# Redesigning a minibinder for a bacterial KTSC domain

The target is a bacterial KTSC domain-containing protein.

Target sequence: MRRNPVSSSSLASVGYDETTRTLEVEFNSGSAYQYFDVPMSTYTELTTADSIGRYFVEHVRDAYRHRRL

Starting binder: SEEEETERELSKLKFLAPMVANAFAYLKKQAKTSPKFKRIYEKHIGTHKKLRKDYEKAAKARDKKAAKKTSDQYLDLMEAVDKEVAAN

This is the structural model for those sequences.
């Protein structure tokens, strides 16, 4: 999945696939995860948040199924 | 139930603590070549060290109230750091 760099101490890059509704997140540690059944609005809010890391913890991590890549 | 709520708060904290620790490892690495990241790291590392001690105490005690407070403080720290990282 294509990802775009983000400015965050926690996340390095974020991508979204509208067809599969899959959010992909790369952390600055080098690990990456896919989150499933994520609305596009959540992706948009994540990438425009004041703190992308805070938004991720508050609205993404526990709300959607995921797998580590 | 009260036990389920405690587990949820401890789970959130157990996720946040290493996430923020990795963020500070990243800041420290960037600080080697960036005066901006060096200032951010030096400004906030003391707070991170204090919160790590608070995390260890809350997790050992399985203290729901302390876990929630420490999680909120981790989130505040991450937000402050991220705003400074994003600033020009």
């Amino acid at each position: 999945m294509r990802r775009n760099p983000v400015s965050s101490s926690s996340l390095a890059s974020v991508g979204y696939d509208e067809t599969t509704r899959t959010l992909e997140v790369e952390f600055n540690s080098g690990s990456a995860y896919q989150y499933f059944d994520v609305p596009m609005s959540t992706y948009t809010e994540l990438t425009t948040a004041d703190s992308i890391g805070r938004y991720f913890v508050e609205h993404v991590r526990d709300a959607y199924r995921h797998r580590r890549l | 139930s009260e036990e389920e709520e405690t587990e949820r708060e401890l789970s959130k904290l157990k996720f946040l603590a290493p996430m923020v620790a990795n963020a500070f490892a990243y800041l420290k690495k960037q600080a080697k070549t960036s005066p901006k990241f060096k200032r951010i790291y030096e400004k906030h590392i003391g707070t991170h060290k204090k919160l790590r001690k608070d995390y260890e105490k809350a997790a050992k005690a399985r203290d729901k109230k302390a876990a929630k407070k420490t999680s909120d403080q981790y989130l505040d720290l991450m937000e402050a750091v991220d705003k400074e990282v994003a600033a020009n």

All structures and binding effects here are model predictions, so experiments could tell a different story.

## 1. E79Y/D82E

Here's the takeaway for E79Y/D82E: predicted binding deteriorates. In the binder's third helix, Y79 gives up a salt bridge to target R54. The longer E82 still hydrogen-bonds to the target's loop serines but shifts its backbone partners. Either replacement could be responsible.

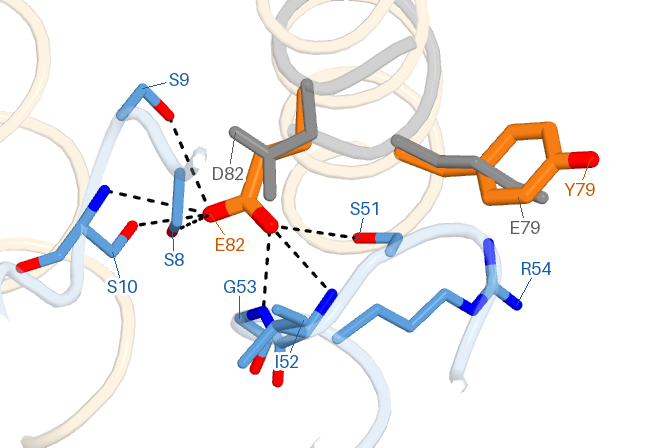
E79Y/D82E beside target S8, S9, S51 and R54, with old side chains gray, new ones orange and target residues blue. Throughout, dashed lines are the polar contacts of just the one model drawn; the text goes by what most predictions agree on, which may be fewer bonds.

## 2. Y26F/L75F

Relative to the incumbent, still the starting design, Y26F/L75F seems to disfavor complex formation in the model. Both positions keep their neighbors, but binder F15 and E79 lose packing against target F56 and R54, respectively. The bulkier F75 may unsettle the fit, though Y26's lost hydroxyl could also matter.

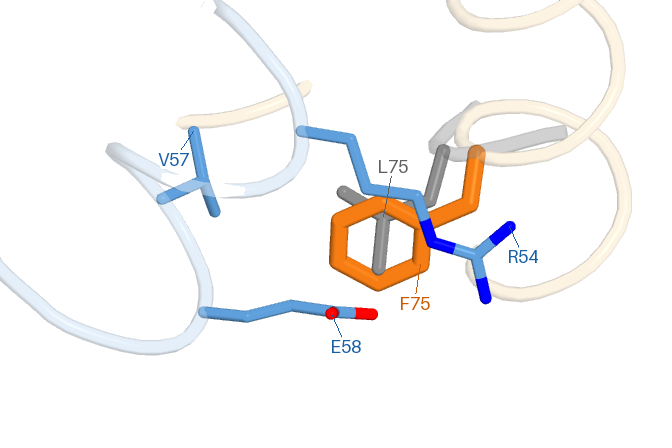
L75F beside target R54, V57 and E58.

## 3. K12L

K12L is evaluated for binding, and the computed call is favorable. Both side chains at this first-helix position only graze target V57 and R61, while binder L27 gains contact with target S9. Removing a positive charge near R61 may help. K12L is carried forward.

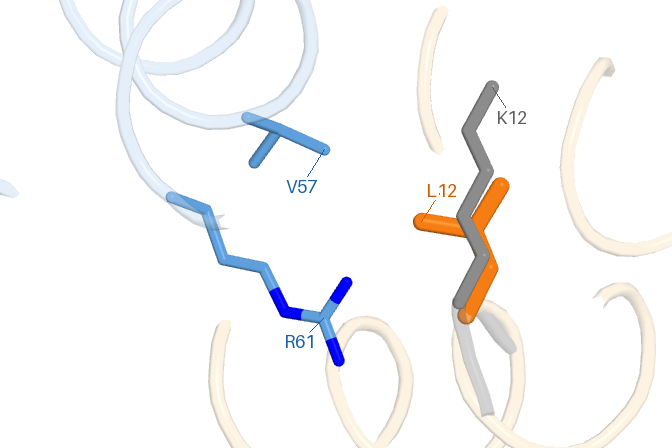
K12L near target V57 and R61.

## 4. L75K/E79Q

Carrying L75K/E79Q, the binder forms a weaker predicted interaction than the incumbent. K75 trades hydrophobic contact with target V57 for contact with E58, and neutral Q79 cannot keep the salt bridge to target R54. Both losses are plausible causes.

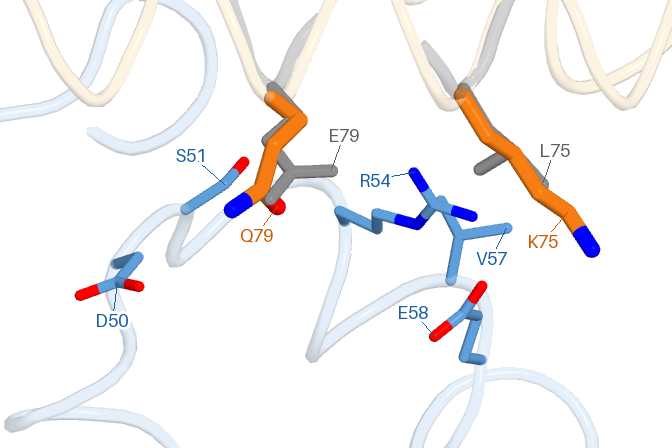
L75K/E79Q beside target S51, R54, V57 and E58.

## 5. H48Q

H48Q likely makes the binder neither tighter nor looser, according to the prediction. Neither side chain at this second-helix position touches the target consistently. The incumbent keeps H48.

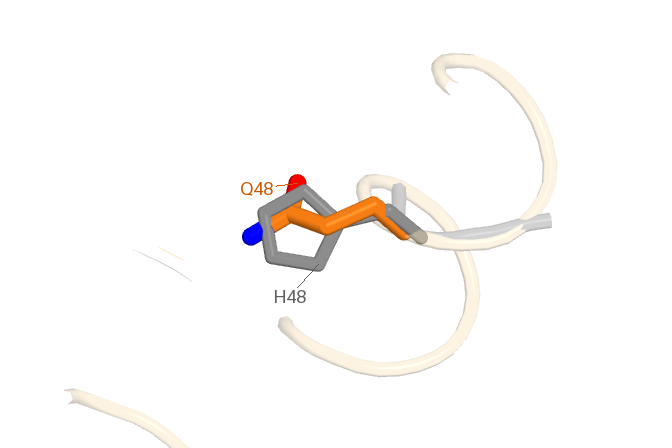
H48Q, with no target residue close enough to draw.

## 6. K29R/V81A

Carrying K29R/V81A, the design is predicted to bind far more strongly than the incumbent. In the first helix, R29 hydrogen-bonds to the backbone of target N28, whereas lysine had no lasting contact.

In the third helix, A81 only brushes target S9, as valine did, but binder D82 gains a hydrogen bond to target I52's backbone and binder V85 reaches target S7. Perhaps the smaller alanine lets the helix settle closer. Their contributions cannot be separated, and both replacements stay.

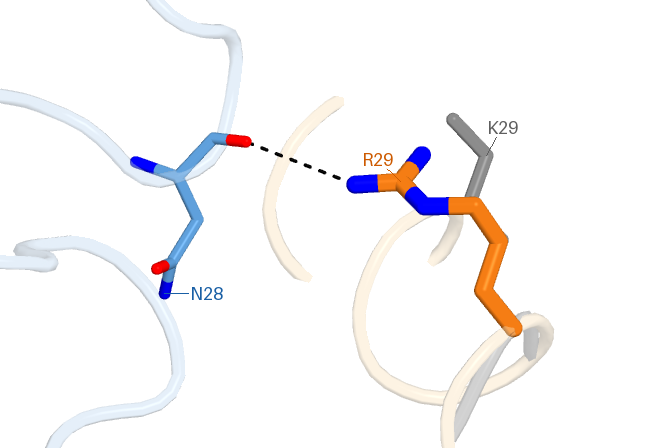
K29R beside target N28.

## 7. F15Y

The takeaway for F15Y is that predicted binding improves. This first-helix ring keeps contact with target R61 but leaves F56, while binder M78 gains packing against target V57. A hydroxyl may suit the polar surroundings of the arginine. This variant becomes the incumbent.

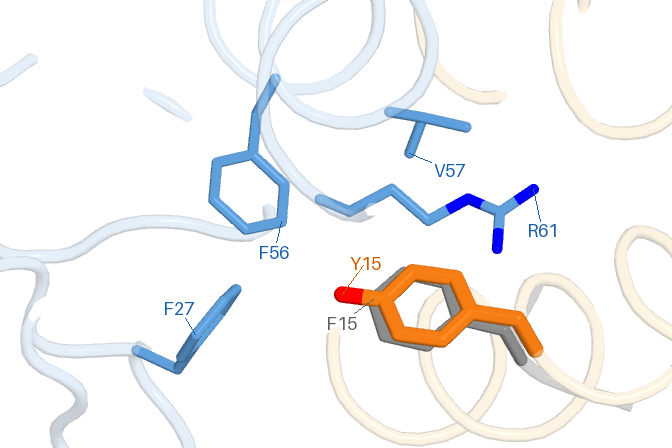
F15Y among target F27, F56, V57 and R61.

## 8. L75E

Relative to the incumbent, L75E seems to strongly disfavor the modelled complex. Leucine's packing against R54 and V57 on the target's helix disappears, and the new carboxylate sits near target E58. Charge repulsion probably compounds the loss of hydrophobic contact.

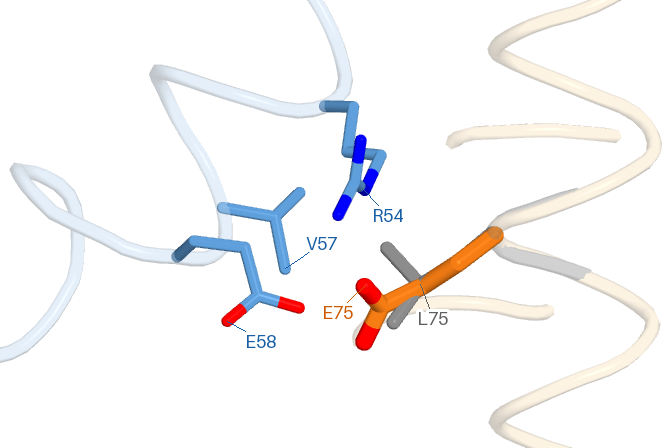
L75E beside target R54, V57 and E58.

## 9. M78P

For M78P, the computed call on binding is strongly unfavorable. Methionine lies against target G53 and V57, but the variant cannot be placed reliably on the target. Proline lacks both methionine's reach and a backbone NH, so it may also distort the third helix.

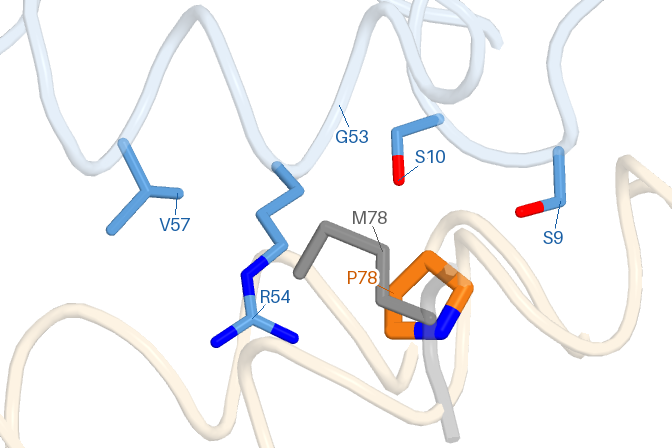
M78P laid onto the incumbent's pose, near target G53, R54 and V57.

## 10. D76M

Carrying D76M, the binder forms a predicted interaction that roughly matches the incumbent's. A salt bridge from the third helix to target R54 gives way to a glancing contact. That bridge looks dispensable, perhaps because binder E79 also pairs with R54. D76 stays.

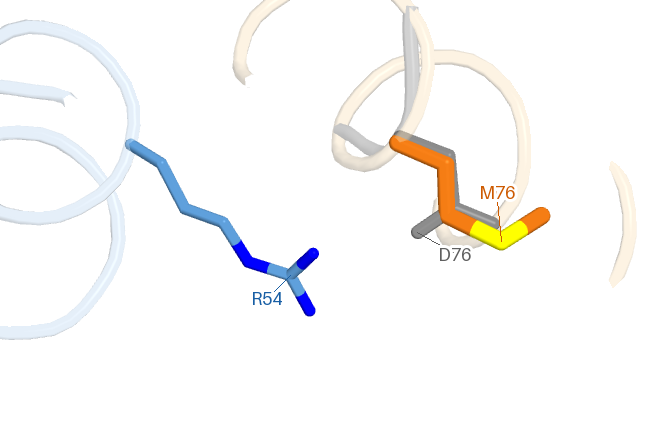
D76M beside target R54.

## 11. Y15E

Y15E is expected to make the binder much looser than the incumbent. Glutamate gains a salt bridge to target R61 but also sits near the negative target D62. Repulsion, loss of the ring's broad surface, or both may outweigh the new pairing.

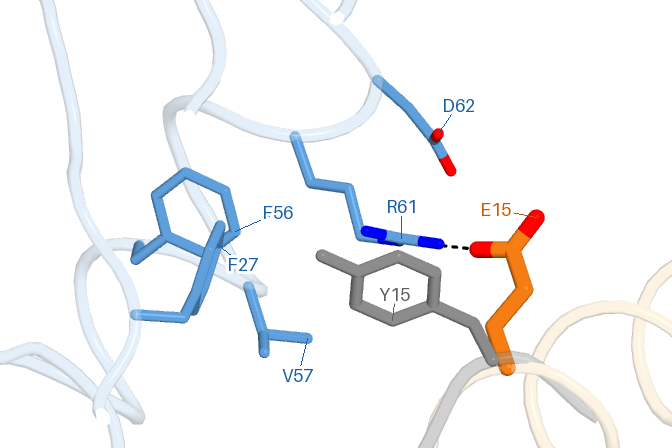
Y15E near target F56, R61 and D62.

## 12. Y15F/M19L

With Y15F/M19L, the model points to a weaker binder than the incumbent. F15 regains target F56, while L19, also in the first helix, leaves target G53 and V57 for S10 and F27. Binder M78 loses V57 too. Because Y15F undoes an earlier gain, M19L's own effect is uncertain.

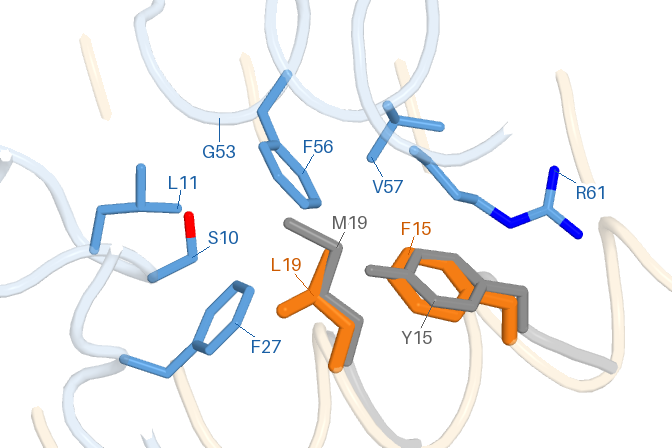
Y15F/M19L among target S10, F27, G53, F56, V57 and R61.

## 13. D82Y

Here's the takeaway for D82Y: predicted binding deteriorates sharply. Aspartate hydrogen-bonds to target S8, S9 and S51 and to the backbone of S9, I52 and G53. The variant has no dependable placement, but a bulky ring probably cannot fit this polar niche.

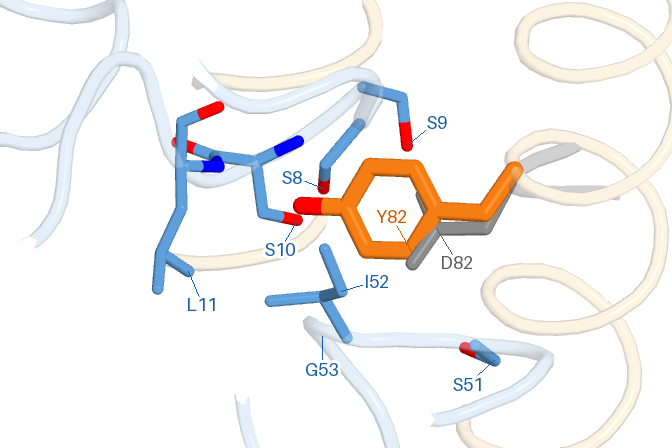
D82Y laid onto the incumbent's pose, near target S8, S9, S51, I52 and G53.

## 14. V85M

Relative to the incumbent, V85M seems to disfavor complex formation in the prediction. Near the end of the third helix, packing shifts from target S7 and S8 to S8 and S9. Binder D82 loses its hydrogen bond to S8, suggesting that the longer side chain disturbs the neighboring network.

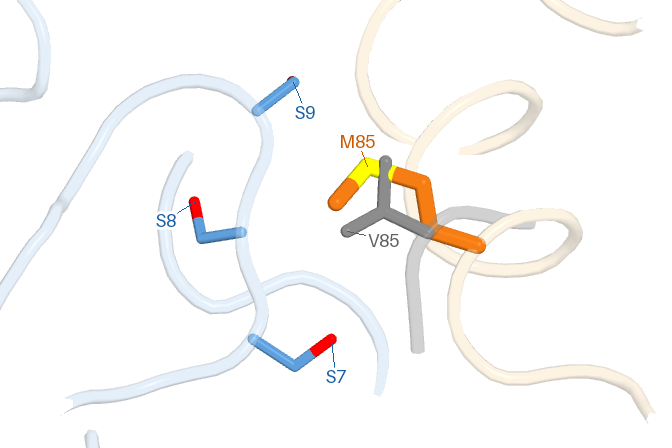
V85M beside target S7, S8 and S9.

## 15. A86T

A86T is evaluated for binding, and the computed call is unfavorable. Threonine rests against target S7, which alanine only skims. However, binder D82 loses packing with target S8 and its bond to I52's backbone, and binder M78 loses target V57. The extra bulk may nudge the third helix out of position.

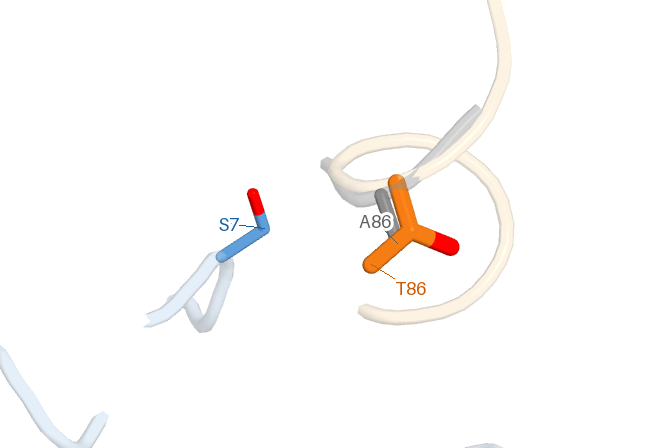
A86T beside target S7.

## 16. L75D

Carrying L75D, the binder forms a far weaker predicted interaction than the incumbent. No trustworthy bound arrangement emerges, so new contacts cannot explain the result. As with L75E, an acid probably makes a poor substitute for leucine beside target V57 and E58.

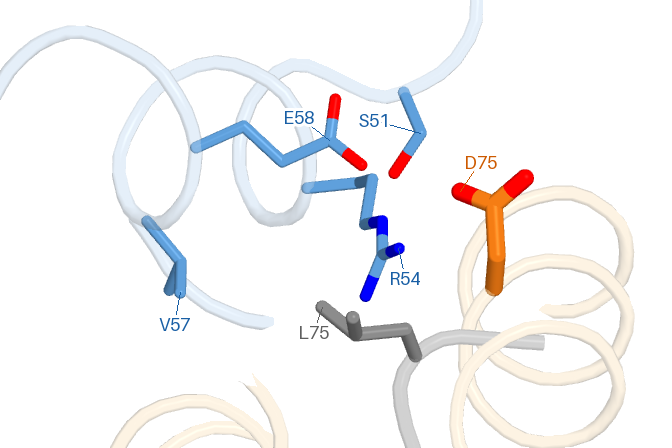
L75D with target S51, R54, V57 and E58.

## 17. L16E/E79R

L16E/E79R likely makes the binder much looser, by the model's estimate. In the first helix, E16 puts a charge where leucine met the hydrophobic target V57. R79 gains a salt bridge to target D50 but now brings a positive charge close to its former partner, R54. Either mismatch could dominate.

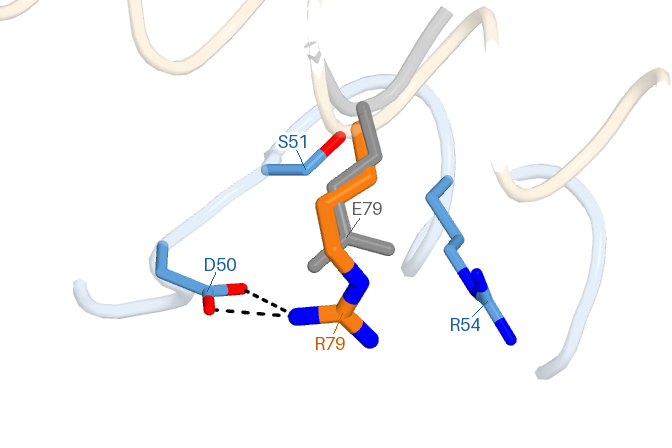
E79R beside target D50, S51 and R54.

## 18. D82N

Carrying D82N, the design is predicted to be a far weaker binder than the incumbent, and its position on the target becomes uncertain. Asparagine is nearly aspartate's size, but it is neutral and swaps an accepting oxygen for a donating NH2. The target's serine hydroxyls and backbone NH groups probably prefer a carboxylate.

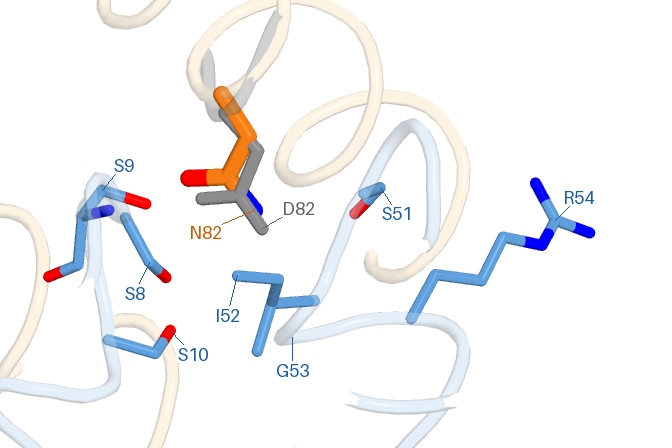
D82N laid onto the incumbent's pose, near target S8, S9, S51, I52 and G53.

## What this target wants from a binder

The best design carries K12L/F15Y/K29R/V81A and is predicted to bind far better than the starting one.

Final binder: SEEEETERELSLLKYLAPMVANAFAYLKRQAKTSPKFKRIYEKHIGTHKKLRKDYEKAAKARDKKAAKKTSDQYLDLMEAADKEVAAN

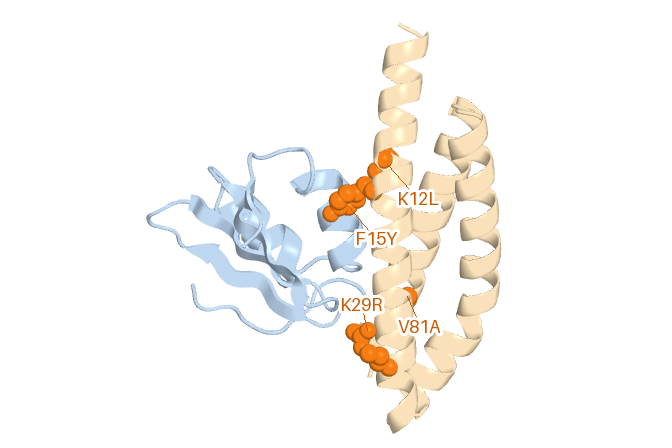
The final complex, with the target pale blue, the binder pale orange and side chains that differ from the start as orange spheres.

The predictions favor an aspartate at binder position 82, hydrogen-bonded between the target's serine loops and the start of its helix. Both a neutral look-alike and a large ring fare much worse. Nearby, compact V85 and A86 beat larger replacements.

Around target G53 and V57, they favor hydrophobic side chains: binder L16, M19, L75 and M78. The evidence is clearest for L75, since positions 16 and 19 change only in paired replacements. Near target R61, they prefer tyrosine at binder position 15 and leucine over lysine at 12. Binder R29, which reaches the target's backbone, is favored together with a small A81. Every variant that gives up binder E79's salt bridge to target R54 does worse, though always alongside another replacement, while D76's bridge appears optional.

The predictions argue against acids at binder positions 15 and 75, proline at 78, and new contacts that come at the expense of the network around D82.